Designing a minibinder for a Bacillus HNH nuclease domain-containing protein

This site on a Bacillus HNH nuclease domain-containing protein mixes long, positively charged side chains with aromatic and nonpolar groups across strands and loops. A binder has to fit that uneven surface while repaying the cost of stripping water from its polar groups.

Target sequence: MNEQWKQFGQSAKRKYYISPQGNVKSISTVTGIERHMKLYLDKDGYHYYTVNNKSYRVNRLVAQAYIPNVYNKPFVNHIDLNRINNNVDNLEWVTHSENMKHSYKHRKLKQLQN

Starting minibinder, 87 residues: MEEIEALIESLLAGADSLSEEQVDEIARQVIEAVREEVPGAPEEALERLLEEIKEDLRQLPSPLSRQDVKFFVKDAARAFVEAARAQ

Predicted complex (target, then binder):
């Protein structure tokens, strides 16, 4: 099964792609050879890549490519609260209020399971 | 490619950041190692590799970390050798 890819950016020499699983790749426009990208972890525990001197959080790349945002919500929430699980089925567009509410609810559920 | 990677590891040993002069010297030595690995590579292709390394490193925050430089220089060299061997 081929992994789905959508282009999210390019420079003169590279095209950059994101998958629904949160994987990023770049392909040289000159040679067609994949150039590997380095995954970073920011101080808040989010995965990001640097492209053209800008940092891109993986959750936003996935959501922007694969999840319609008809209400223009500003944040992307990790449904299971695992900030490195950037699979599209774990992401949702949220307001700040919705994000805070989800975090509180999840913490209460974990306390009940213990 | 093992010799090229070993050179890169040696040149970039350490935790300190890199100056522009150090990066230029590292890139030059890597180009010479690639020249030896792919003896038929045209000079213009090696010049392109040098520019690609510089472009990769320009996208990194200053000061340049040795670990980041190592990652991207190794990858640029790998991609070049792979492309050359596919000829």
């Amino acid at each position: 099964m081929n992994e789905q890819w959508k282009q999210f950016g390019q420079s003169a020499k590279r095209k950059y792609y994101i998958s629904p699983q949160g994987n990023v790749k770049s392909i040289s426009t000159v040679t067609g050879i994949e150039r590997h990208m380095k995954l970073y972890l920011d101080k808040d525990g989010y995965h990001y890549y640097t492209v053209n001197n800008k940092s891109y959080r993986v959750n936003r790349l996935v959501a922007q490519a694969y999840i319609p945002n008809v209400y223009n919500k500003p944040f992307v929430n990790h449904i299971d609260l695992n900030r490195i699980n950037n699979n599209v089925d774990n992401l949702e567009w949220v307001t700040h209020s919705e994000n805070m509410k989800h975090s509180y609810k999840h913490r209460k559920l974990k306390q009940l399971q213990n | 490619m093992e010799e090229i990677e070993a050179l890169i590891e040696s040149l970039l040993a350490g935790a300190d950041s890199l100056s522009e002069e150090q990066v230029d010297e590292i890139a030059r030595q890597v180009i010479e190692a690639v020249r030896e690995e792919v003896p038929g590579a045209p000079e213009e292709a090696l010049e392109r590799l040098l520019e690609e390394i510089k472009e990769d490193l320009r996208q990194l925050p200053s000061p340049l970390s040795r670990q980041d430089v190592k990652f991207f220089v190794k990858d640029a060299a790998r991609a070049f050798v792979e492309a050359a061997r596919a000829q």

All structures and outcomes here are computed, and none has been tested by experiment. Target residues are labelled as such; all others are the binder's.

Initially, Glu52, Glu55 and Asp56 on helix 3 and Asp68 and Asp75 on helix 4 form salt bridges to the target. Phe71 and Phe72, also on helix 4, lie against target Lys38.

The first variant is Glu52→Asp/Gln59→Asn/Phe72→Tyr. Glu52 pairs with target Arg14 and Arg35, Gln59 touches target Asn52, and Phe72 meets target Lys38. With these swaps, the binder is predicted to bind more tightly, making this the current lead. Asp52 keeps only the bridge to target Arg14 but adds a backbone hydrogen bond there, and Asn59 bonds to target Tyr16. Tyr72 reaches target Arg35 and Met37 and bonds to the backbone of target Lys38. Added hydrogen bonding may explain the gain, though no swap is isolated.

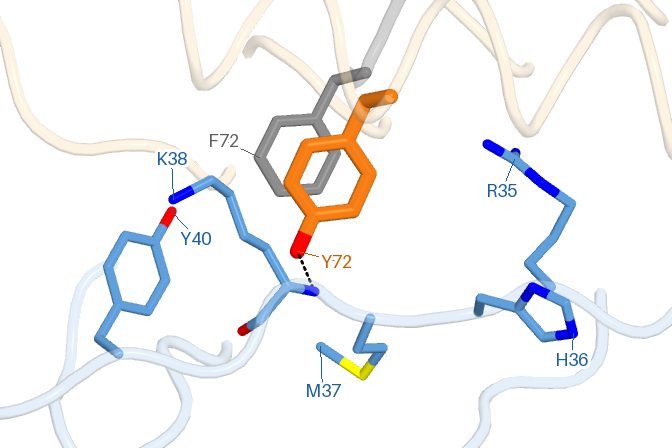
Phe72→Tyr beside target Arg35, Met37 and Lys38, with the old side chain gray, the new orange and target residues blue. Throughout, dashed lines are the polar contacts of just the one model drawn; the discussion ignores those that don't recur across predictions.

Asn59→Gln/Leu60→Gln/Phe71→Asp alters the partner of target Tyr16, a loop leucine grazing target Tyr40, and the ring covering target His36, Met37 and Lys38. It seems to diminish predicted affinity sharply, leaving no reliable bound arrangement. Losing the ring is a likely cause, since aspartate cannot cover the same surface.

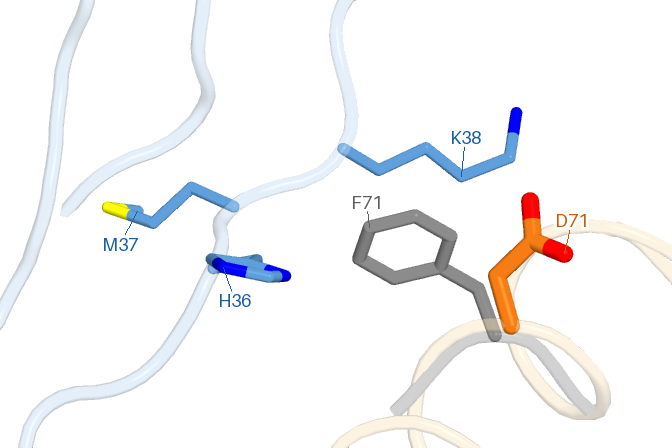
Phe71→Asp, overlaid on the earlier pose, beside target His36, Met37 and Lys38.

In Asp52→Gln/Arg58→Asn/Leu60→Thr, the original aspartate pairs with target Arg14, the arginine makes a backbone hydrogen bond with target Asn53, and the leucine is peripheral. Computed binding is far lower, with no dependable placement. Removing a negative charge beside the target's arginine may contribute.

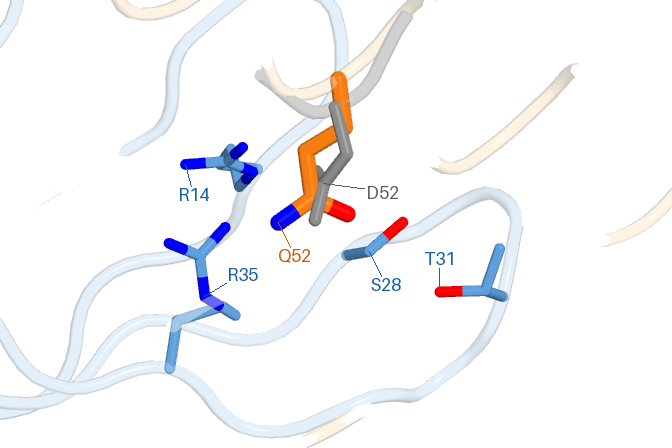
Asp52→Gln, overlaid on the earlier pose, near target Arg14 and Arg35.

Asp56→Thr/Asn59→Gly/Arg78→Gly replaces the acid bridging target Arg14 and Arg35, the amide bonded to target Tyr16, and an arginine skimming target Glu34. Following these swaps, the modelled complex is much less stable and its geometry uncertain. Lost salt bridges and helix-loosening glycines are both plausible causes.

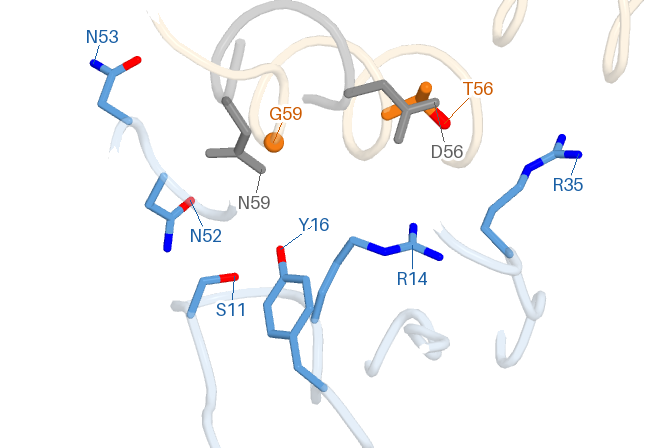
Asp56→Thr/Asn59→Gly with target Arg14, Tyr16, Arg35 and Asn52.

Next comes Glu55→Asp/Phe71→Met/Ala79→Val. Glu55 contacts target Ser11 and Arg14, Phe71 spans target His36 to Lys38, and Ala79 brushes target Ile33 to Arg35. Predicted binding deteriorates greatly, and no convincing complex emerges. Flexible methionine may substitute poorly for a flat ring, or branched valine may crowd the target.

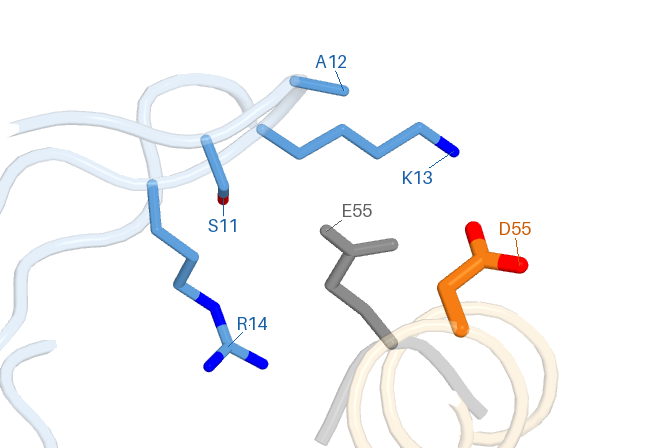
Glu55→Asp, overlaid on the earlier pose, near target Ser11 and Arg14.

Glu51→Ser/Asp52→Glu/Tyr72→Lys changes a faint contact with target Lys13, a bridge to target Arg14, and the ring against target Met37 and Lys38. The binder is expected to bind far less tightly and cannot be placed reliably. The starting design accommodates Glu52, so suspicion falls more on lysine, which brings positive charge to a positive patch.

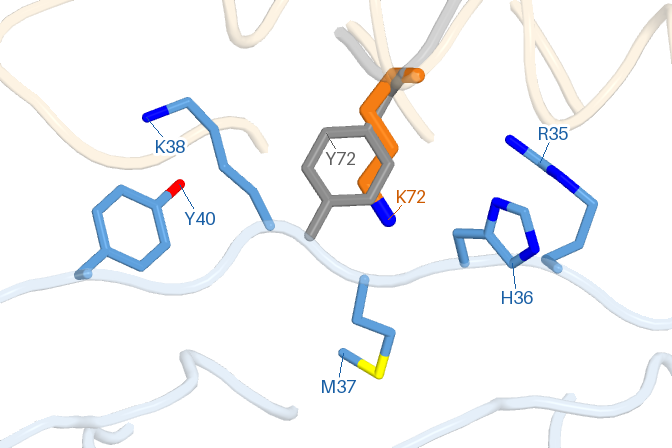
Tyr72→Lys, overlaid on the earlier pose, beside target Arg35, Met37 and Lys38.

Arg48→His/Glu55→Leu/Arg78→Tyr replaces two arginines at the interface's edge and the glutamate bonded to target Ser11. The combination seems to diminish predicted affinity. His48 rests on target Val30 and Thr31, Leu55 touches target Arg14, Tyr78 finds no steady partner, and Tyr72 leaves target Met37. The lost charge and hydrogen bond at position 55 may outweigh the added packing.

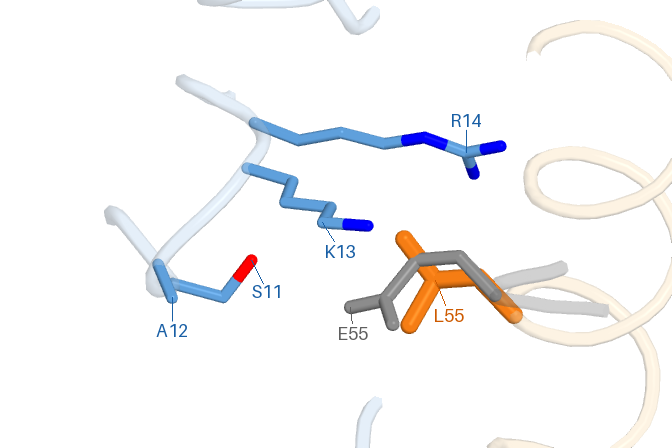
Glu55→Leu with target Ser11, Lys13 and Arg14.

Ala13→Glu/Ser19→Thr/Asp52→Glu alters two loop residues without steady target contacts and lengthens an acid paired with target Arg14. Computed binding is about steady, and the lead stays unchanged. Glu52 keeps that pairing and also reaches target Arg35 and Ser28. The extra contacts bring no evident benefit, suggesting that either acid serves.

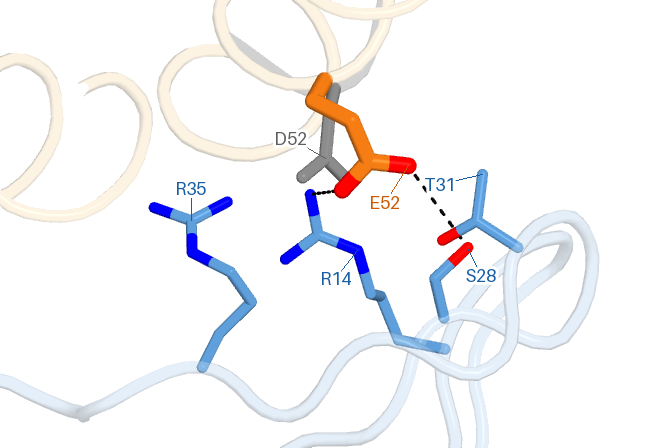
Asp52→Glu with target Arg14, Ser28 and Arg35.

In Arg48→Ser/Phe71→Tyr/Ala76→Gly, the outgoing arginine grazes target Val30 and Thr31, the ring covers target His36 to Lys38, and the alanine brushes target Arg35. The modelled complex is more stable, and this variant becomes the current lead. Tyr71 keeps the packing and adds a hydrogen bond to the backbone of target His36, plausibly through its hydroxyl. Ser48 settles against target Val30 and Glu55 gains a bridge to target Arg14, so the benefit may be shared.

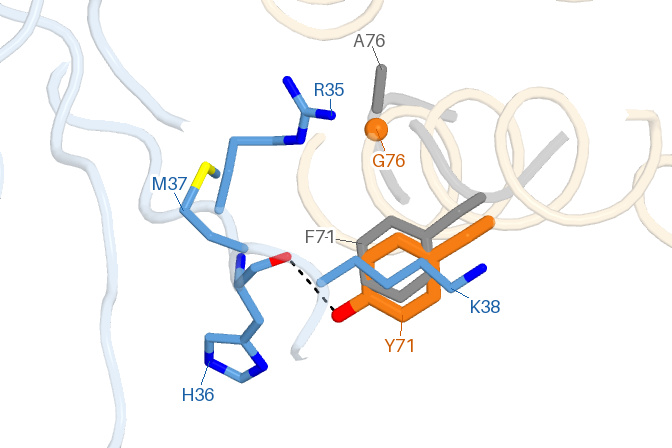
Phe71→Tyr/Ala76→Gly along target Arg35 to Lys38.

Glu44→Ile/Leu49→Glu/Tyr72→Asp changes light contacts with target Val30 and Arg35, plus the tyrosine bonded to the backbone of target Lys38. Predicted binding deteriorates severely, with no trustworthy placement. Even amid positive charges, aspartate probably cannot replace tyrosine's reach and packing, although Glu49 could also disturb the binder's fold.

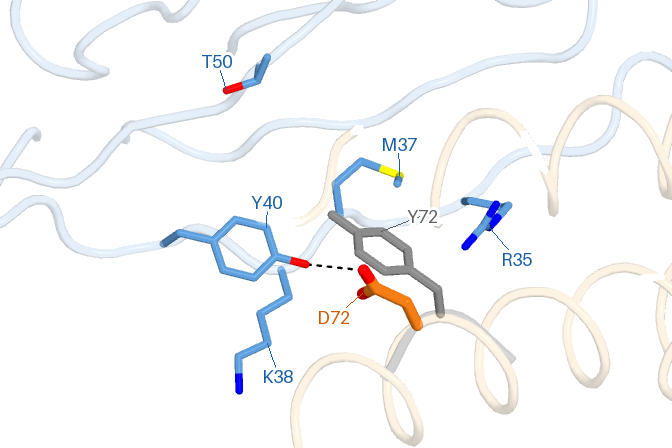
Tyr72→Asp with target Arg35, Met37 and Lys38.

Tyr72→Trp/Ala79→Leu/Ala83→Val enlarges that same tyrosine and two alanines near target Ile33. In the prediction, the binder binds much less tightly. Trp72 reaches target Tyr40 but lacks the bond to the backbone of target Lys38, while Leu79 meets target Arg35 and Val83 target Ile33. Asp52 and Asn59 both lose hydrogen bonds, suggesting that bulk on helix 4 shifts helix 3.

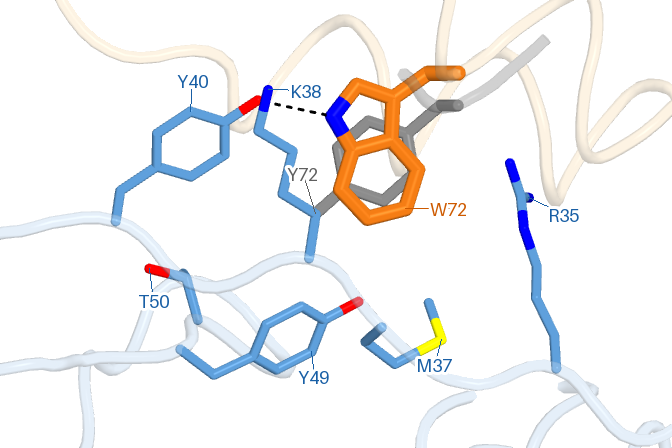
Tyr72→Trp with target Arg35, Met37, Lys38 and Tyr40.

Ala27→Leu/Glu55→Asp/Leu60→Ala involves a helix 2 residue outside the interface, an acid bridging to target Arg14, and a leucine now resting on target Tyr40. It seems to enhance predicted affinity and is carried forward as the current lead. Asp55 keeps the bridge, Pro61 takes up packing against target Tyr40, and Asn59 gains backbone hydrogen bonds with target Thr50 and Asn52. The smaller Ala60 may let the loop seat better, while Leu27 could act through the fold. Asp55 alone now seems an unlikely cause of its earlier variant's decline.

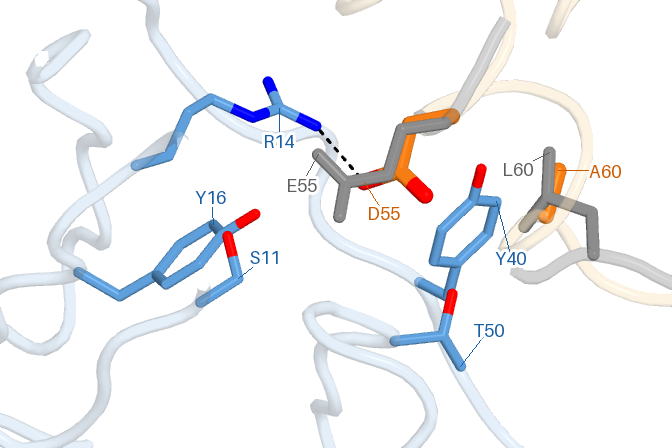
Glu55→Asp/Leu60→Ala with target Arg14, Tyr40 and Thr50.

Tyr71→Glu/Gly76→Glu/Ala79→Gln replaces the ring bonded to the backbone of target His36 and Met37, and two small residues near target Arg35. Computed binding is far lower, without a credible bound arrangement. Ring loss and crowding probably outweigh any added charge attraction.

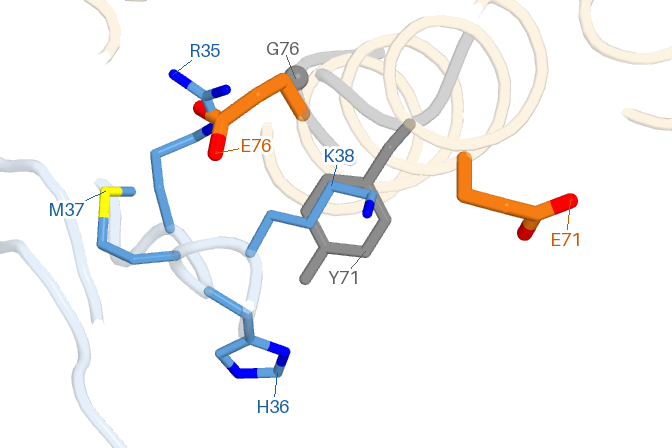
Tyr71→Glu/Gly76→Glu, overlaid on the earlier pose, along target Arg35 to Lys38.

In Asn59→Glu/Pro61→Thr/Arg78→Tyr, the original asparagine engages target Thr50 to Asn53, the proline lies on target Tyr40, and the arginine skims target Glu34 and His36. The modelled complex is less stable. Glu59 preserves the hydrogen bonds and Thr61 adds others to target Tyr40 and Tyr48, but target Arg14 loses its bridge to Asp55 and its backbone bond with Asp52. Replacing rigid proline may let helix 3 drift.

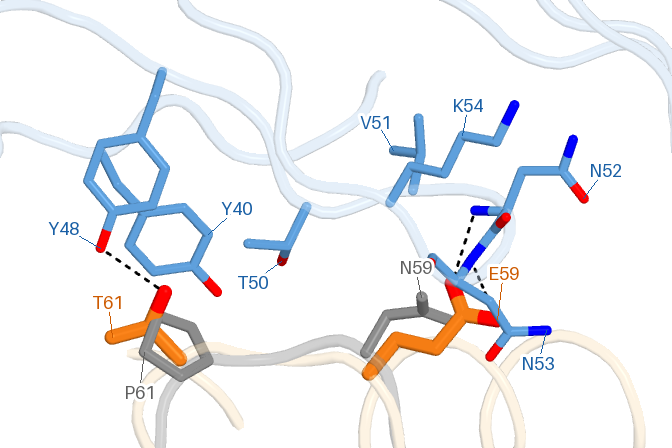
Asn59→Glu/Pro61→Thr with target Tyr40, Tyr48 and Thr50 to Asn53.

Asn59→Lys/Pro61→Thr/Val69→Ile changes the same asparagine and proline contacts, plus a valine with no steady target partner. Predicted binding deteriorates greatly. Lys59 bonds to target Tyr16 but gives up the asparagine's contacts and approaches target Arg14, where repulsion is likely. Asp68 and Tyr71 also lose some packing.

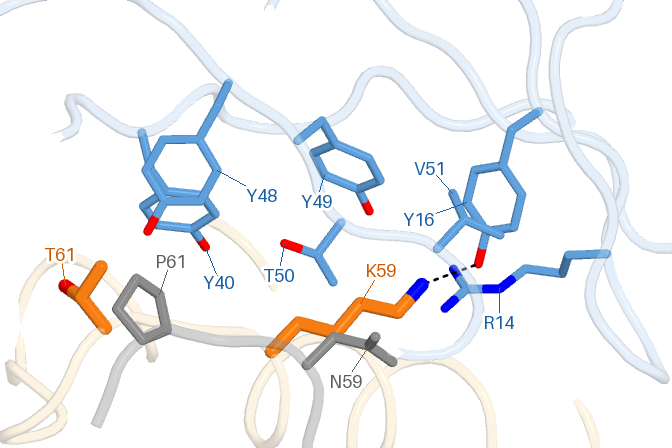
Asn59→Lys/Pro61→Thr with target Arg14, Tyr16 and Tyr40.

Pro42→Glu/Tyr71→Phe/Arg78→Tyr alters a loop proline off the interface, the tyrosine bonded to target His36 and Met37, and the peripheral arginine. The binder is expected to bind far less tightly. Phe71 retains only target Lys38, neither other new residue makes steady contact, and Asn59 loses much of its hold. The missing hydroxyl may matter, but earlier leads pack more broadly with Phe71, so the accompanying swaps may contribute.

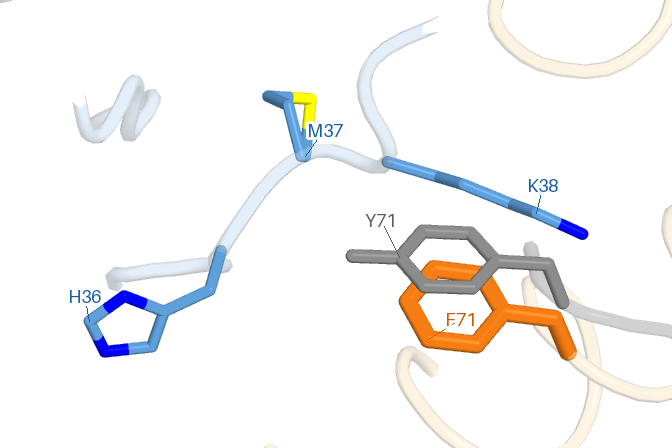
Tyr71→Phe beside target His36, Met37 and Lys38.

The best design overall combines Glu52→Asp/Gln59→Asn/Phe72→Tyr, Arg48→Ser/Phe71→Tyr/Ala76→Gly and Ala27→Leu/Glu55→Asp/Leu60→Ala. Its interface is confidently modelled, and its predicted binding is far better than the starting design's.

Final sequence: MEEIEALIESLLAGADSLSEEQVDEILRQVIEAVREEVPGAPEEALESLLEDIKDDLRNAPSPLSRQDVKYYVKDGARAFVEAARAQ

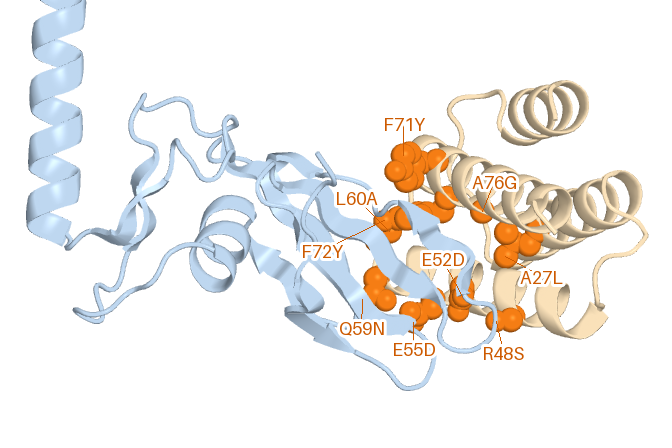
The whole final complex, with the target pale blue, the binder pale orange and side chains that differ from the start as orange spheres.

The predictions favor acids facing the target's positive charges: positions 52, 55 and 56 around target Arg14, Asp56 and Asp75 at target Arg35, Asp68 at target Lys38, and Glu51 at target Lys13. They favor tyrosines at 71 and 72, which pack along the stretch from target His36 to Lys38 and bond to its backbone. Asn59 suits target Thr50 to Asn53, followed by a small residue at 60 and proline at 61 against target Tyr40.

They disfavor variants that remove either ring, put lysine at 59 or 72, or add bulk at 76, 79 and 83 or tryptophan at 72. Because every swap comes with others, these preferences remain inferences, and new contacts appear to count for little when they displace established ones.